The target is a putative gamma-glutamylcyclotransferase from Halobacteria, possibly just one domain of it.

Target sequence: MDVFVYGTLTDPERVASVVSAYEFLAEATLHGLHRVDGRYPTLAPGGTVSGRVLRTQEVEALDAYEGVETGLYVRVSVPRDTPESDAAVAVYVGDPNSLGADAEWPGRGSFPERVRRFVRENEVVVRTRE

Starting nanobody, numbered sequentially along the chain: QVQLVESGGGLVQPGGSLRLSCAASGFTLSNDIMSWVRQAPGEGFEWVSSILLNGRVVDGDSAKGRFTTSRDDAKNTLYLQMSNLQPEDTGVYYCATPILLRFDDPDSSWGQGTQVTVSS

Co-folded model of the target and the binder:
Amino acid sequence: MDVFVYGTLTDPERVASVVSAYEFLAEATLHGLHRVDGRYPTLAPGGTVSGRVLRTQEVEALDAYEGVETGLYVRVSVPRDTPESDAAVAVYVGDPNSLGADAEWPGRGSFPERVRRFVRENEVVVRTRE
Amino acid sequence: QVQLVESGGGLVQPGGSLRLSCAASGFTLSNDIMSWVRQAPGEGFEWVSSILLNGRVVDGDSAKGRFTTSRDDAKNTLYLQMSNLQPEDTGVYYCATPILLRFDDPDSSWGQGTQVTVSS
């Protein structure tokens, strides 16, 4: 799995504490979302955010670190600027109410439903610098 | 100066109950995410539970169905009500600002811990 990271997982020491095998592939920019700060970083609609693409097979370890089962973060798939069927990149988006972050997600339904709908209906993409 | 002080640990028999307290000074508990974390002898840290900024409590596997985390904002105190304690629950219990598996957060605050011992 390739993951766009923009918060604590941009630090190699933090990544090494979570997964046993990984590679940072590239610096990248996520278009269509921007970083907002709460207790931990998250994203909000619009703009851009700089980050890194991380590759690992240890999806469950990342999901546990981000608290996906508890609903603290949701993992979503985002296309790359170079479209291929296996080119999608995962992105973790934190629940603003749980994190105390100033972010509003449009639409109806649960936080994960609003995020997935926004990503699907808007041109949210990851662009690598190389 | 941020200070977290745990209390309420002790020796109990299997099946027993304890209520742990964590008194905070130097910051307001409701302005941060707060967690209970435990460490058995010779083991790593285990996340027990957290209370999020919206007040929602999330539990780790060891806490589900047995432990209840709560917060008293007027007393600036975090609680862990433990029930049906078993020998494998023996360890030092900390209140701390890291959530989930984020034990190495460099800006974290930790209490000194309170010992819980469950033995027959």
């Amino acid at each position: 799995m390739d993951v766009f990271v923009y918060g604590t997982l941009t630090d190699p020491e933090r990544v090494a504490s979570v997964v046993s095998a990984y590679e940072f592939l590239a610096e990248a920019t996520l278009h269509g979302l921007h970083r907002v700060d709460g207790r931990y970083p998250t994203l909000a609609p619009g703009g851009t955010v700089s980050g890194r693409v991380l590759r690992t097979q240890e999806v469950e370890a990342l999901d546990a670190y981000e608290g996906v089962e508890t609903g603290l973060y949701v993992r979503v798939s985002v296309p790359r600027d170079t479209p291929e069927s296996d080119a999608a990149v995962a992105v973790y988006v934190g629940d603003p109410n749980s994190l105390g972050a100033d972010a509003e997600w449009p639409g109806r339904g649960s936080f994960p439903e609003r995020v997935r709908r926004f990503v699907r209906e808007n041109e949210v993409v990851v662009r690598t610098r190389e | 100066q941020v200070q977290l002080v745990e209390s309420g640990g002790g020796l109990v028999q299997p099946g027993g109950s304890l209520r742990l307290s964590c008194a905070a000074s130097g910051f307001t508990l409701s302005n941060d995410i707060m967690s209970w974390v435990r460490q058995a002898p010779g083991e790593g840290f285990e996340w027990v539970s957290s209370i999020l900024l919206n007040g929602r409590v999330v539990d780790g596997d060891s806490a589900k169905g047995r432990f209840t985390t709560s917060r008293d904002d007027a007393k600036n105190t975090l609680y862990l009500q433990m029930s049906n304690l078993q020998p494998e629950d023996t360890g030092v219990y900390y209140c701390a600002t890291p959530i989930l598996l984020r034990f190495d957060d460099p800006d974290s605050s930790w209490g000194q811990g309170t010992q819980v011992t469950v033995s027959s």

Every structure and binding outcome here comes from computation, and nothing has been measured.

What happens when the binder's leucine 100 and leucine 101 both change to aspartate? Predicted affinity is much lower, and the model cannot place the binder reliably. These CDR3 leucines lie against the target's Gly67 and Ala64, so the edits probably bring charge to a surface better suited to hydrocarbon.

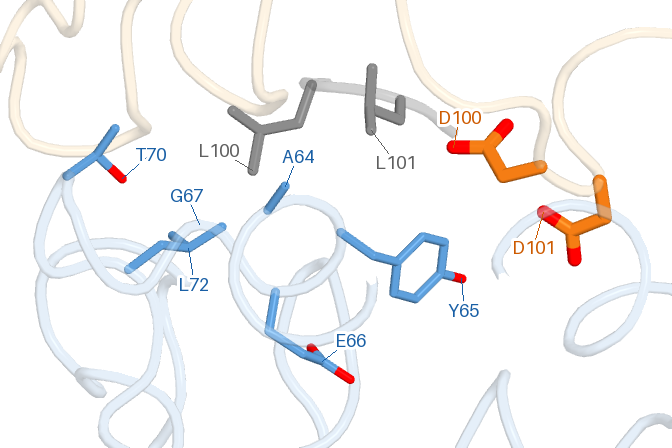
Leucines 100 and 101 to aspartate, overlaid on the baseline pose near target Gly67 and Ala64, with old side chains gray, new ones orange and target residues blue. Dashes in these pictures mark polar contacts in a single prediction; the text goes by what most predictions agree on, which may be fewer bonds.

How about asparagine 54 to threonine with arginine 56 to glycine, in CDR2? This design comes out far behind in the prediction, with no dependable pose. In the baseline, Asn54 rests on the target's Asn97 and Arg56 hydrogen-bonds to the backbone of target Thr70. Glycine has no side chain to offer that bond, though either edit could be responsible.

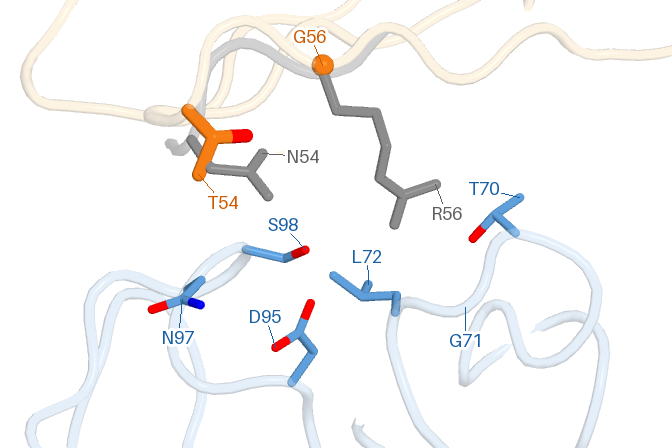
Asparagine 54 to threonine and arginine 56 to glycine, overlaid on the baseline pose near target Asn97 and Thr70.

What do leucine 53 to serine and proline 98 to isoleucine do? The result is expected to be a much weaker binder, and its placement is uncertain. Leu53 sits against the target's Leu99 and forms a backbone-to-backbone hydrogen bond with target Ser98, while the binder's Pro98 only grazes Arg39 and Tyr40. Lost packing or a reshaped CDR3 could each explain the drop.

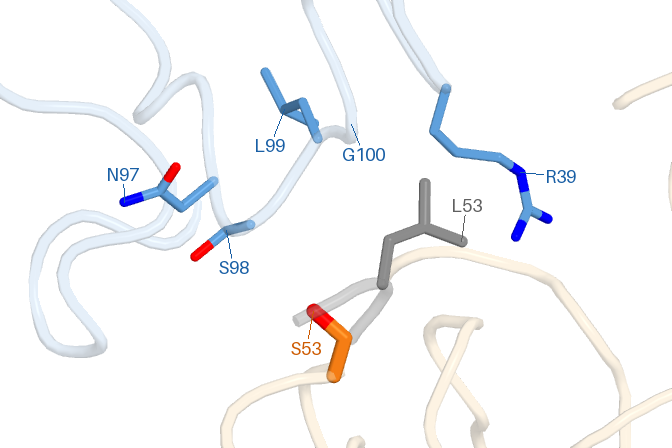
Leucine 53 to serine, with target Arg39, Ser98 and Leu99.

What if isoleucine 33 goes to aspartate, asparagine 54 to leucine and arginine 56 to tyrosine? Predicted affinity is far lower, without a trustworthy pose. The edits disturb CDR1 packing on the target's Arg39 along with the CDR2 contacts to Asn97 and Thr70. Aspartate might seem a natural partner for Arg39, but its effect cannot be separated here.

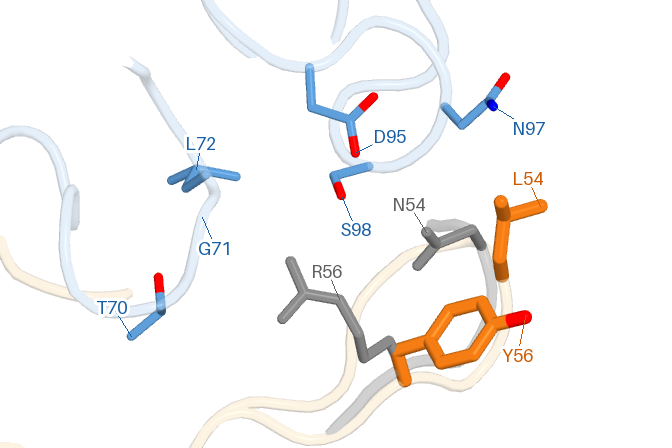
Asparagine 54 to leucine and arginine 56 to tyrosine, overlaid on the baseline pose near target Asn97 and Thr70.

How does leucine 52 to phenylalanine fare alongside isoleucine 99 to proline? It comes out ahead in the prediction and becomes the baseline. Phe52 keeps leucine's contacts with the target's Leu72 and Ser98 and also reaches Thr70, suggesting that the ring covers this patch better. Pro99 gives up isoleucine's packing on target Tyr40 and Leu72, and the binder's Ile33 shifts from Arg39 onto them. The binder's Asp32 gains packing on Arg39, while its Arg102 loses Tyr40 and a salt bridge to Glu66. Neither edit can take the credit alone.

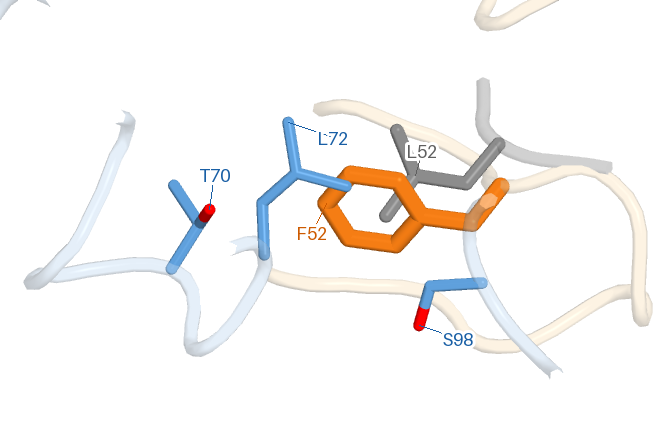
Leucine 52 to phenylalanine, with target Thr70, Leu72 and Ser98.

And leucine 53 to alanine with asparagine 54 to histidine? Predicted affinity is much lower, and no convincing pose emerges. Leu53 now nestles against the target's Arg39, Leu99 and Gly100, a spread that alanine is probably too short to cover. Histidine also puts a ring beside target Asn97.

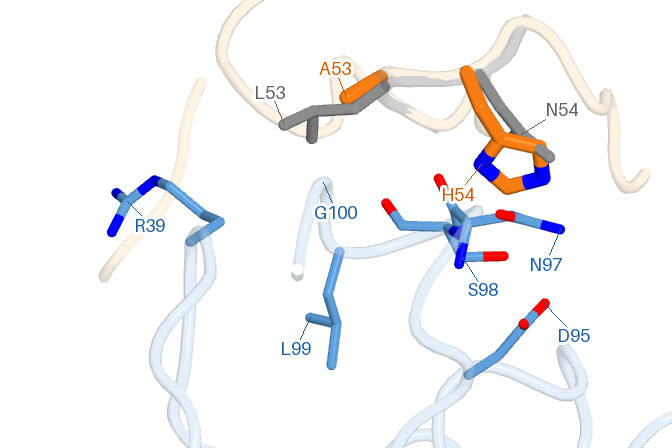
Leucine 53 to alanine and asparagine 54 to histidine, overlaid on the baseline pose near target Asn97 and Leu99.

What does asparagine 54 to aspartate do by itself? Predicted affinity is higher, and the edit is carried forward. Both side chains rest on the target's Asn97, so the contacts do not explain the gain. Aspartate keeps nearly the same shape while adding a negative charge.

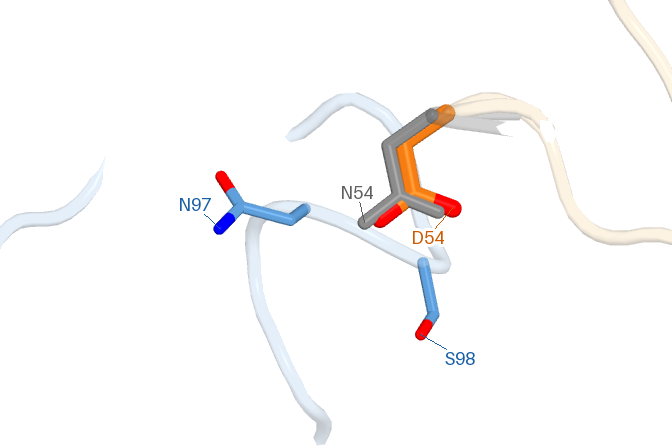
Asparagine 54 to aspartate, with target Asn97 and Ser98.

What follows from phenylalanine 52 to serine, arginine 56 to proline and valine 58 to asparagine? The design falls far behind in the prediction and has no reliable pose. All the replaced residues touch the target's Thr70, and Arg56 now hydrogen-bonds to target Ser98 too. Removing the ring and the hydrogen-bond donor together probably leaves CDR2 little to hold on with.

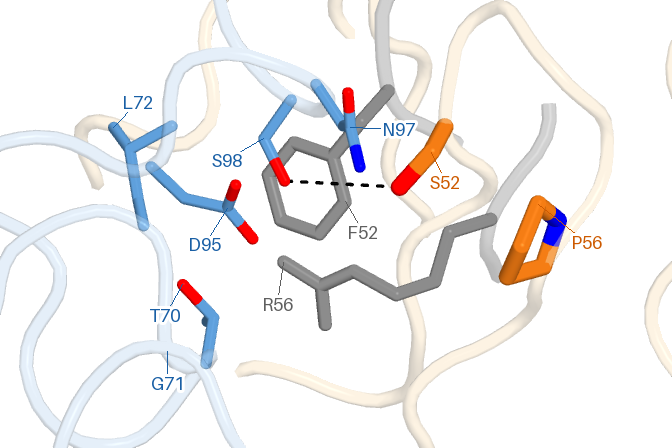
Phenylalanine 52 to serine and arginine 56 to proline, with target Thr70, Leu72 and Ser98.

What about leucine 100 to arginine with arginine 102 to methionine? This is expected to be a far weaker binder, which the model cannot dock with certainty. In the baseline, Leu100 leans on the target's Thr70 and Arg102 on its Tyr65. Charge may be unwelcome at position 100, missed at 102, or both.

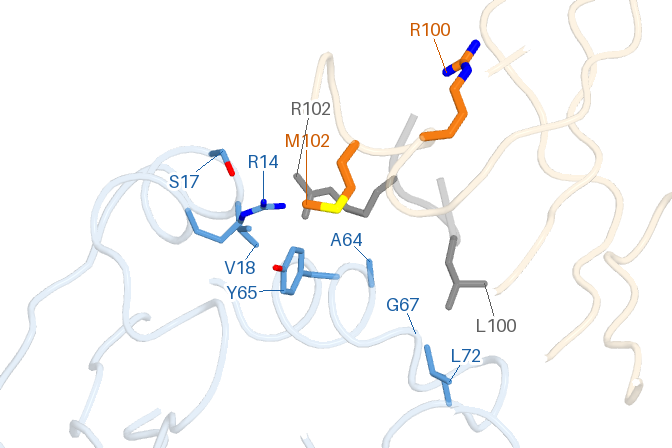
Leucine 100 to arginine and arginine 102 to methionine, overlaid on the baseline pose near target Tyr65 and Leu72.

How do valine 58 to alanine and leucine 101 to glycine turn out? The pair comes out ahead in the prediction, giving a new baseline. Ala58 still meets the target's Thr70, and position 101 only brushes the helix around target Ala64, before and after. The binder's Pro99 gains packing on target Leu72, so shedding bulk may let the loops settle closer.

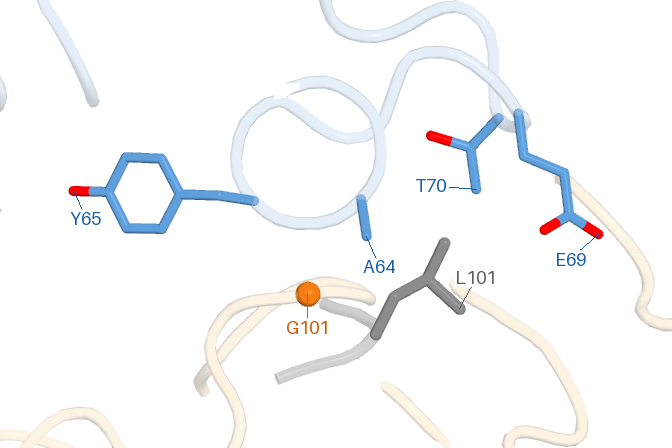
Leucine 101 to glycine, with target Ala64, Tyr65 and Glu69.

What comes of proline 99 to phenylalanine, leucine 100 to valine and arginine 102 to glycine? Predicted affinity is lower. Val100 keeps the target's Thr70 and adds Leu72, but Phe99 loses proline's hold on Tyr40 and Leu72. In this baseline, Arg102 lies against target Tyr40 and Tyr65, hydrogen-bonds to the Tyr65 backbone and pairs with Glu66, all of which glycine forfeits. The binder's Asp61 also ends up near the like-charged target Glu69.

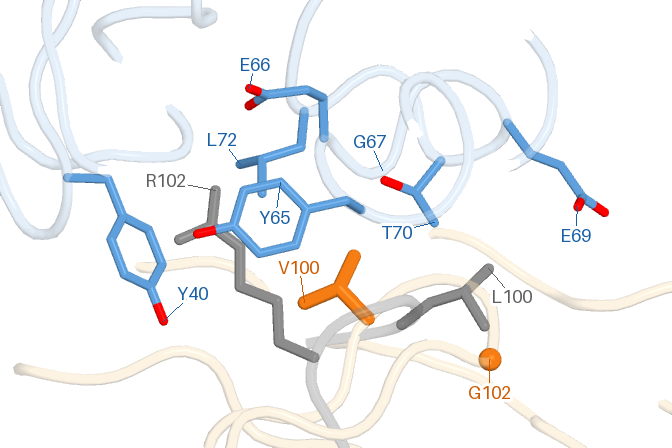
Leucine 100 to valine and arginine 102 to glycine, with target Tyr65, Glu66, Thr70 and Leu72.

What about asparagine 31 to serine, aspartate 32 to glutamate and proline 98 to alanine? The design is expected to be a stronger binder and takes over as the baseline. Glu32 keeps aspartate's packing and salt bridge with the target's Arg39, position 31 still just skims that arginine, and position 98 makes no lasting contact. The unchanged contacts leave the gain unexplained.

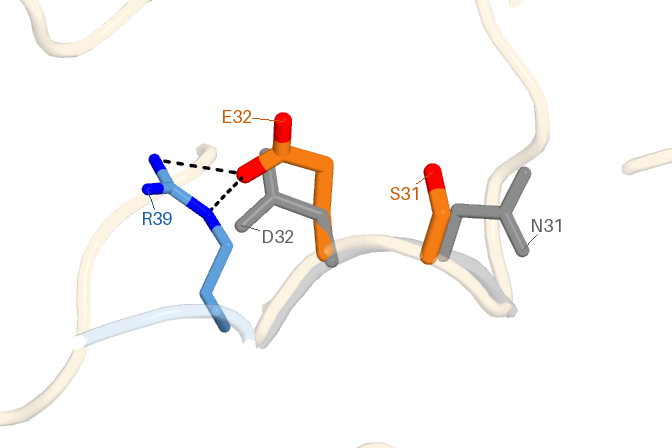
Asparagine 31 to serine and aspartate 32 to glutamate, with target Arg39.

What does leucine 53 to serine do alone? Predicted affinity is much lower, and the pose becomes unreliable. Serine could in principle make the same backbone bond to the target's Ser98. That points to leucine's hydrophobic bulk against Arg39, Leu99 and Gly100 as what matters, consistent with the earlier serine and alanine designs.

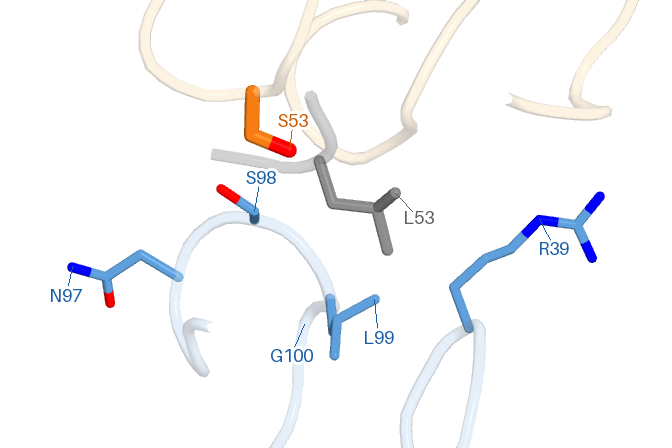
Leucine 53 to serine, with target Arg39, Ser98, Leu99 and Gly100.

How does glycine 101 to aspartate go with arginine 102 to lysine? It comes out far behind in the prediction. Asp101 gains packing on the target's Ala64, but Lys102 keeps only the packing on Tyr65, losing Tyr40, the backbone hydrogen bond and the Glu66 salt bridge. The binder's Pro99 also leaves target Leu72. Positive charge may not be enough without arginine's flat guanidinium group, although the aspartate could share the blame.

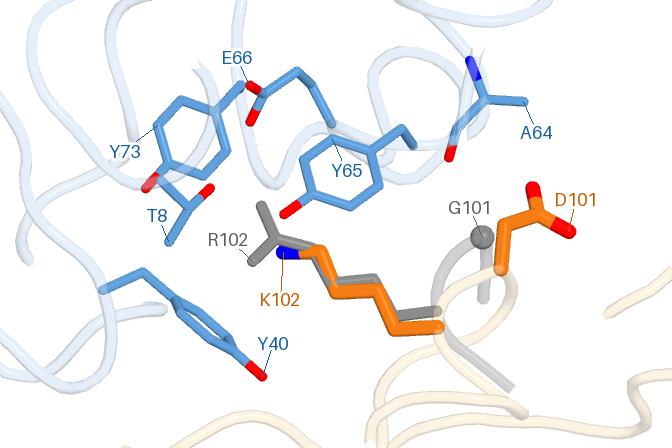
Glycine 101 to aspartate and arginine 102 to lysine, with target Tyr40, Ala64, Tyr65 and Glu66.

What happens with leucine 29 to isoleucine and aspartate 104 to asparagine? Predicted affinity is about the same, and the baseline stays. Neither position holds a steady contact before or after. Asp104 pairs with the target's Arg14 in the starting design, but no longer does so here.

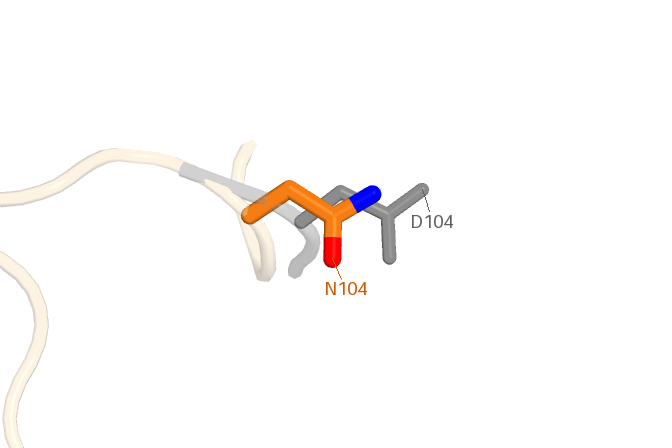
Aspartate 104 to asparagine, with no target residue near enough to draw.

And isoleucine 33 to leucine with glycine 101 to lysine? A weaker binder is expected. Ile33 spans the target's Arg39, Tyr40 and Leu72, whereas leucine keeps only Leu72, suggesting that the branching matters. Lys101 makes just glancing contact with target Ala64 and Glu69, and the binder's Pro99 again loses Leu72.

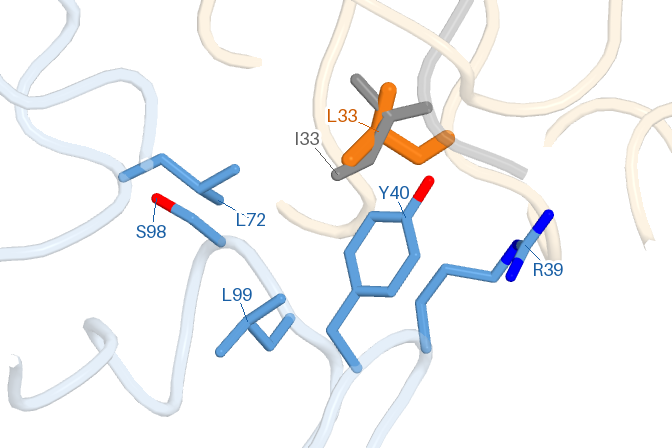
Isoleucine 33 to leucine, with target Arg39, Tyr40 and Leu72.

What does proline 99 to valine change? Predicted affinity is lower. Valine keeps the target's Tyr40 but loses Leu72. Packing also disappears between the binder's Glu32 and Leu53 and target Arg39, and between its Leu100 and target Thr70. Such scattered losses suggest that proline's rigid ring helps position the whole binding face.

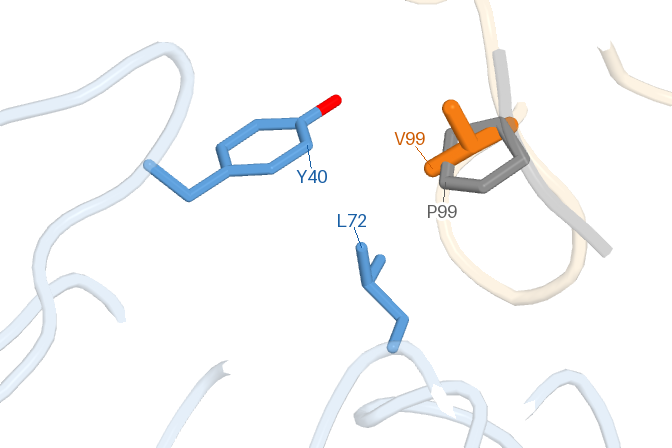
Proline 99 to valine, with target Tyr40 and Leu72.

What about aspartate 54 to tryptophan with arginine 56 to tyrosine? The prediction puts it far behind, with no settled pose. Bulky rings replace a compact contact with the target's Asn97 and the hydrogen bonds to Thr70 and Ser98. Crowding and lost bonds are both plausible causes.

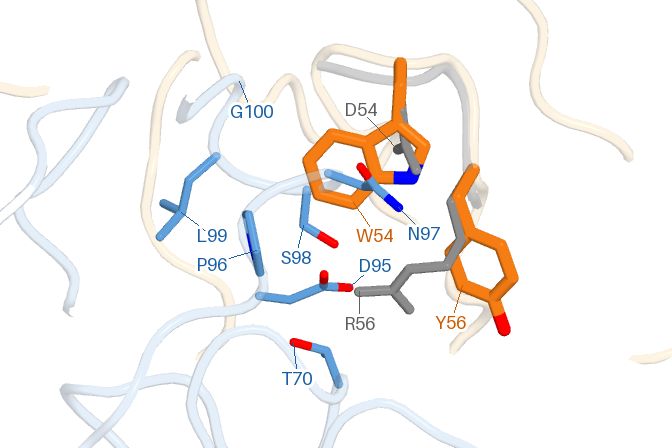
Aspartate 54 to tryptophan and arginine 56 to tyrosine, overlaid on the baseline pose near target Thr70, Asn97 and Ser98.

The best design carries Ser31, Glu32, Phe52, Asp54, Ala58, Ala98, Pro99 and Gly101. Its predicted affinity is much higher than the starting design's, and its interface is modelled with confidence.

Final sequence: QVQLVESGGGLVQPGGSLRLSCAASGFTLSSEIMSWVRQAPGEGFEWVSSIFLDGRVADGDSAKGRFTTSRDDAKNTLYLQMSNLQPEDTGVYYCATAPLGRFDDPDSSWGQGTQVTVSS

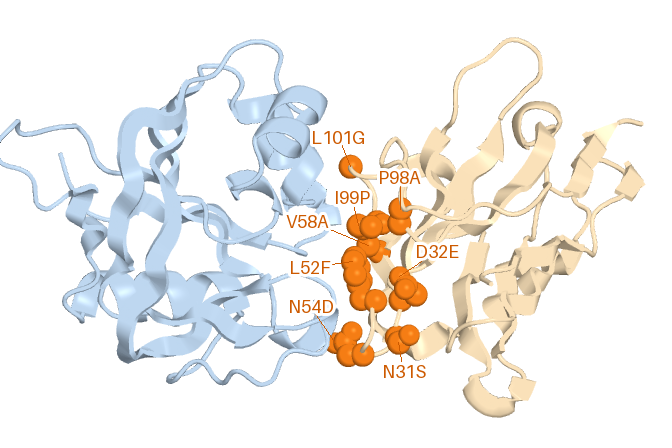
The final complex, with the target pale blue, the binder pale orange and the changed side chains as orange spheres.

The predictions favor a binder that covers the target's Tyr40, Thr70 and Leu72 with well-fitted nonpolar side chains: Ile33, Phe52, Pro99 and Leu100, with Trp47 and Ala58 also on Thr70. They favor leucine at binder position 53, against target Leu99, and a short acidic residue at 54. Around this core, the binder's Glu32 and Asp105 pair with target Arg39 and Arg14. Its Arg56 hydrogen-bonds to Thr70 and Ser98, and its Arg102 engages Tyr40, Tyr65 and Glu66.

The clearest things to avoid, each tested alone, are serine at binder position 53 and valine in place of Pro99. Designs that replace Arg56 or Arg102, or put charge at 100 or 101, also consistently come out behind in the predictions, though always with other edits present.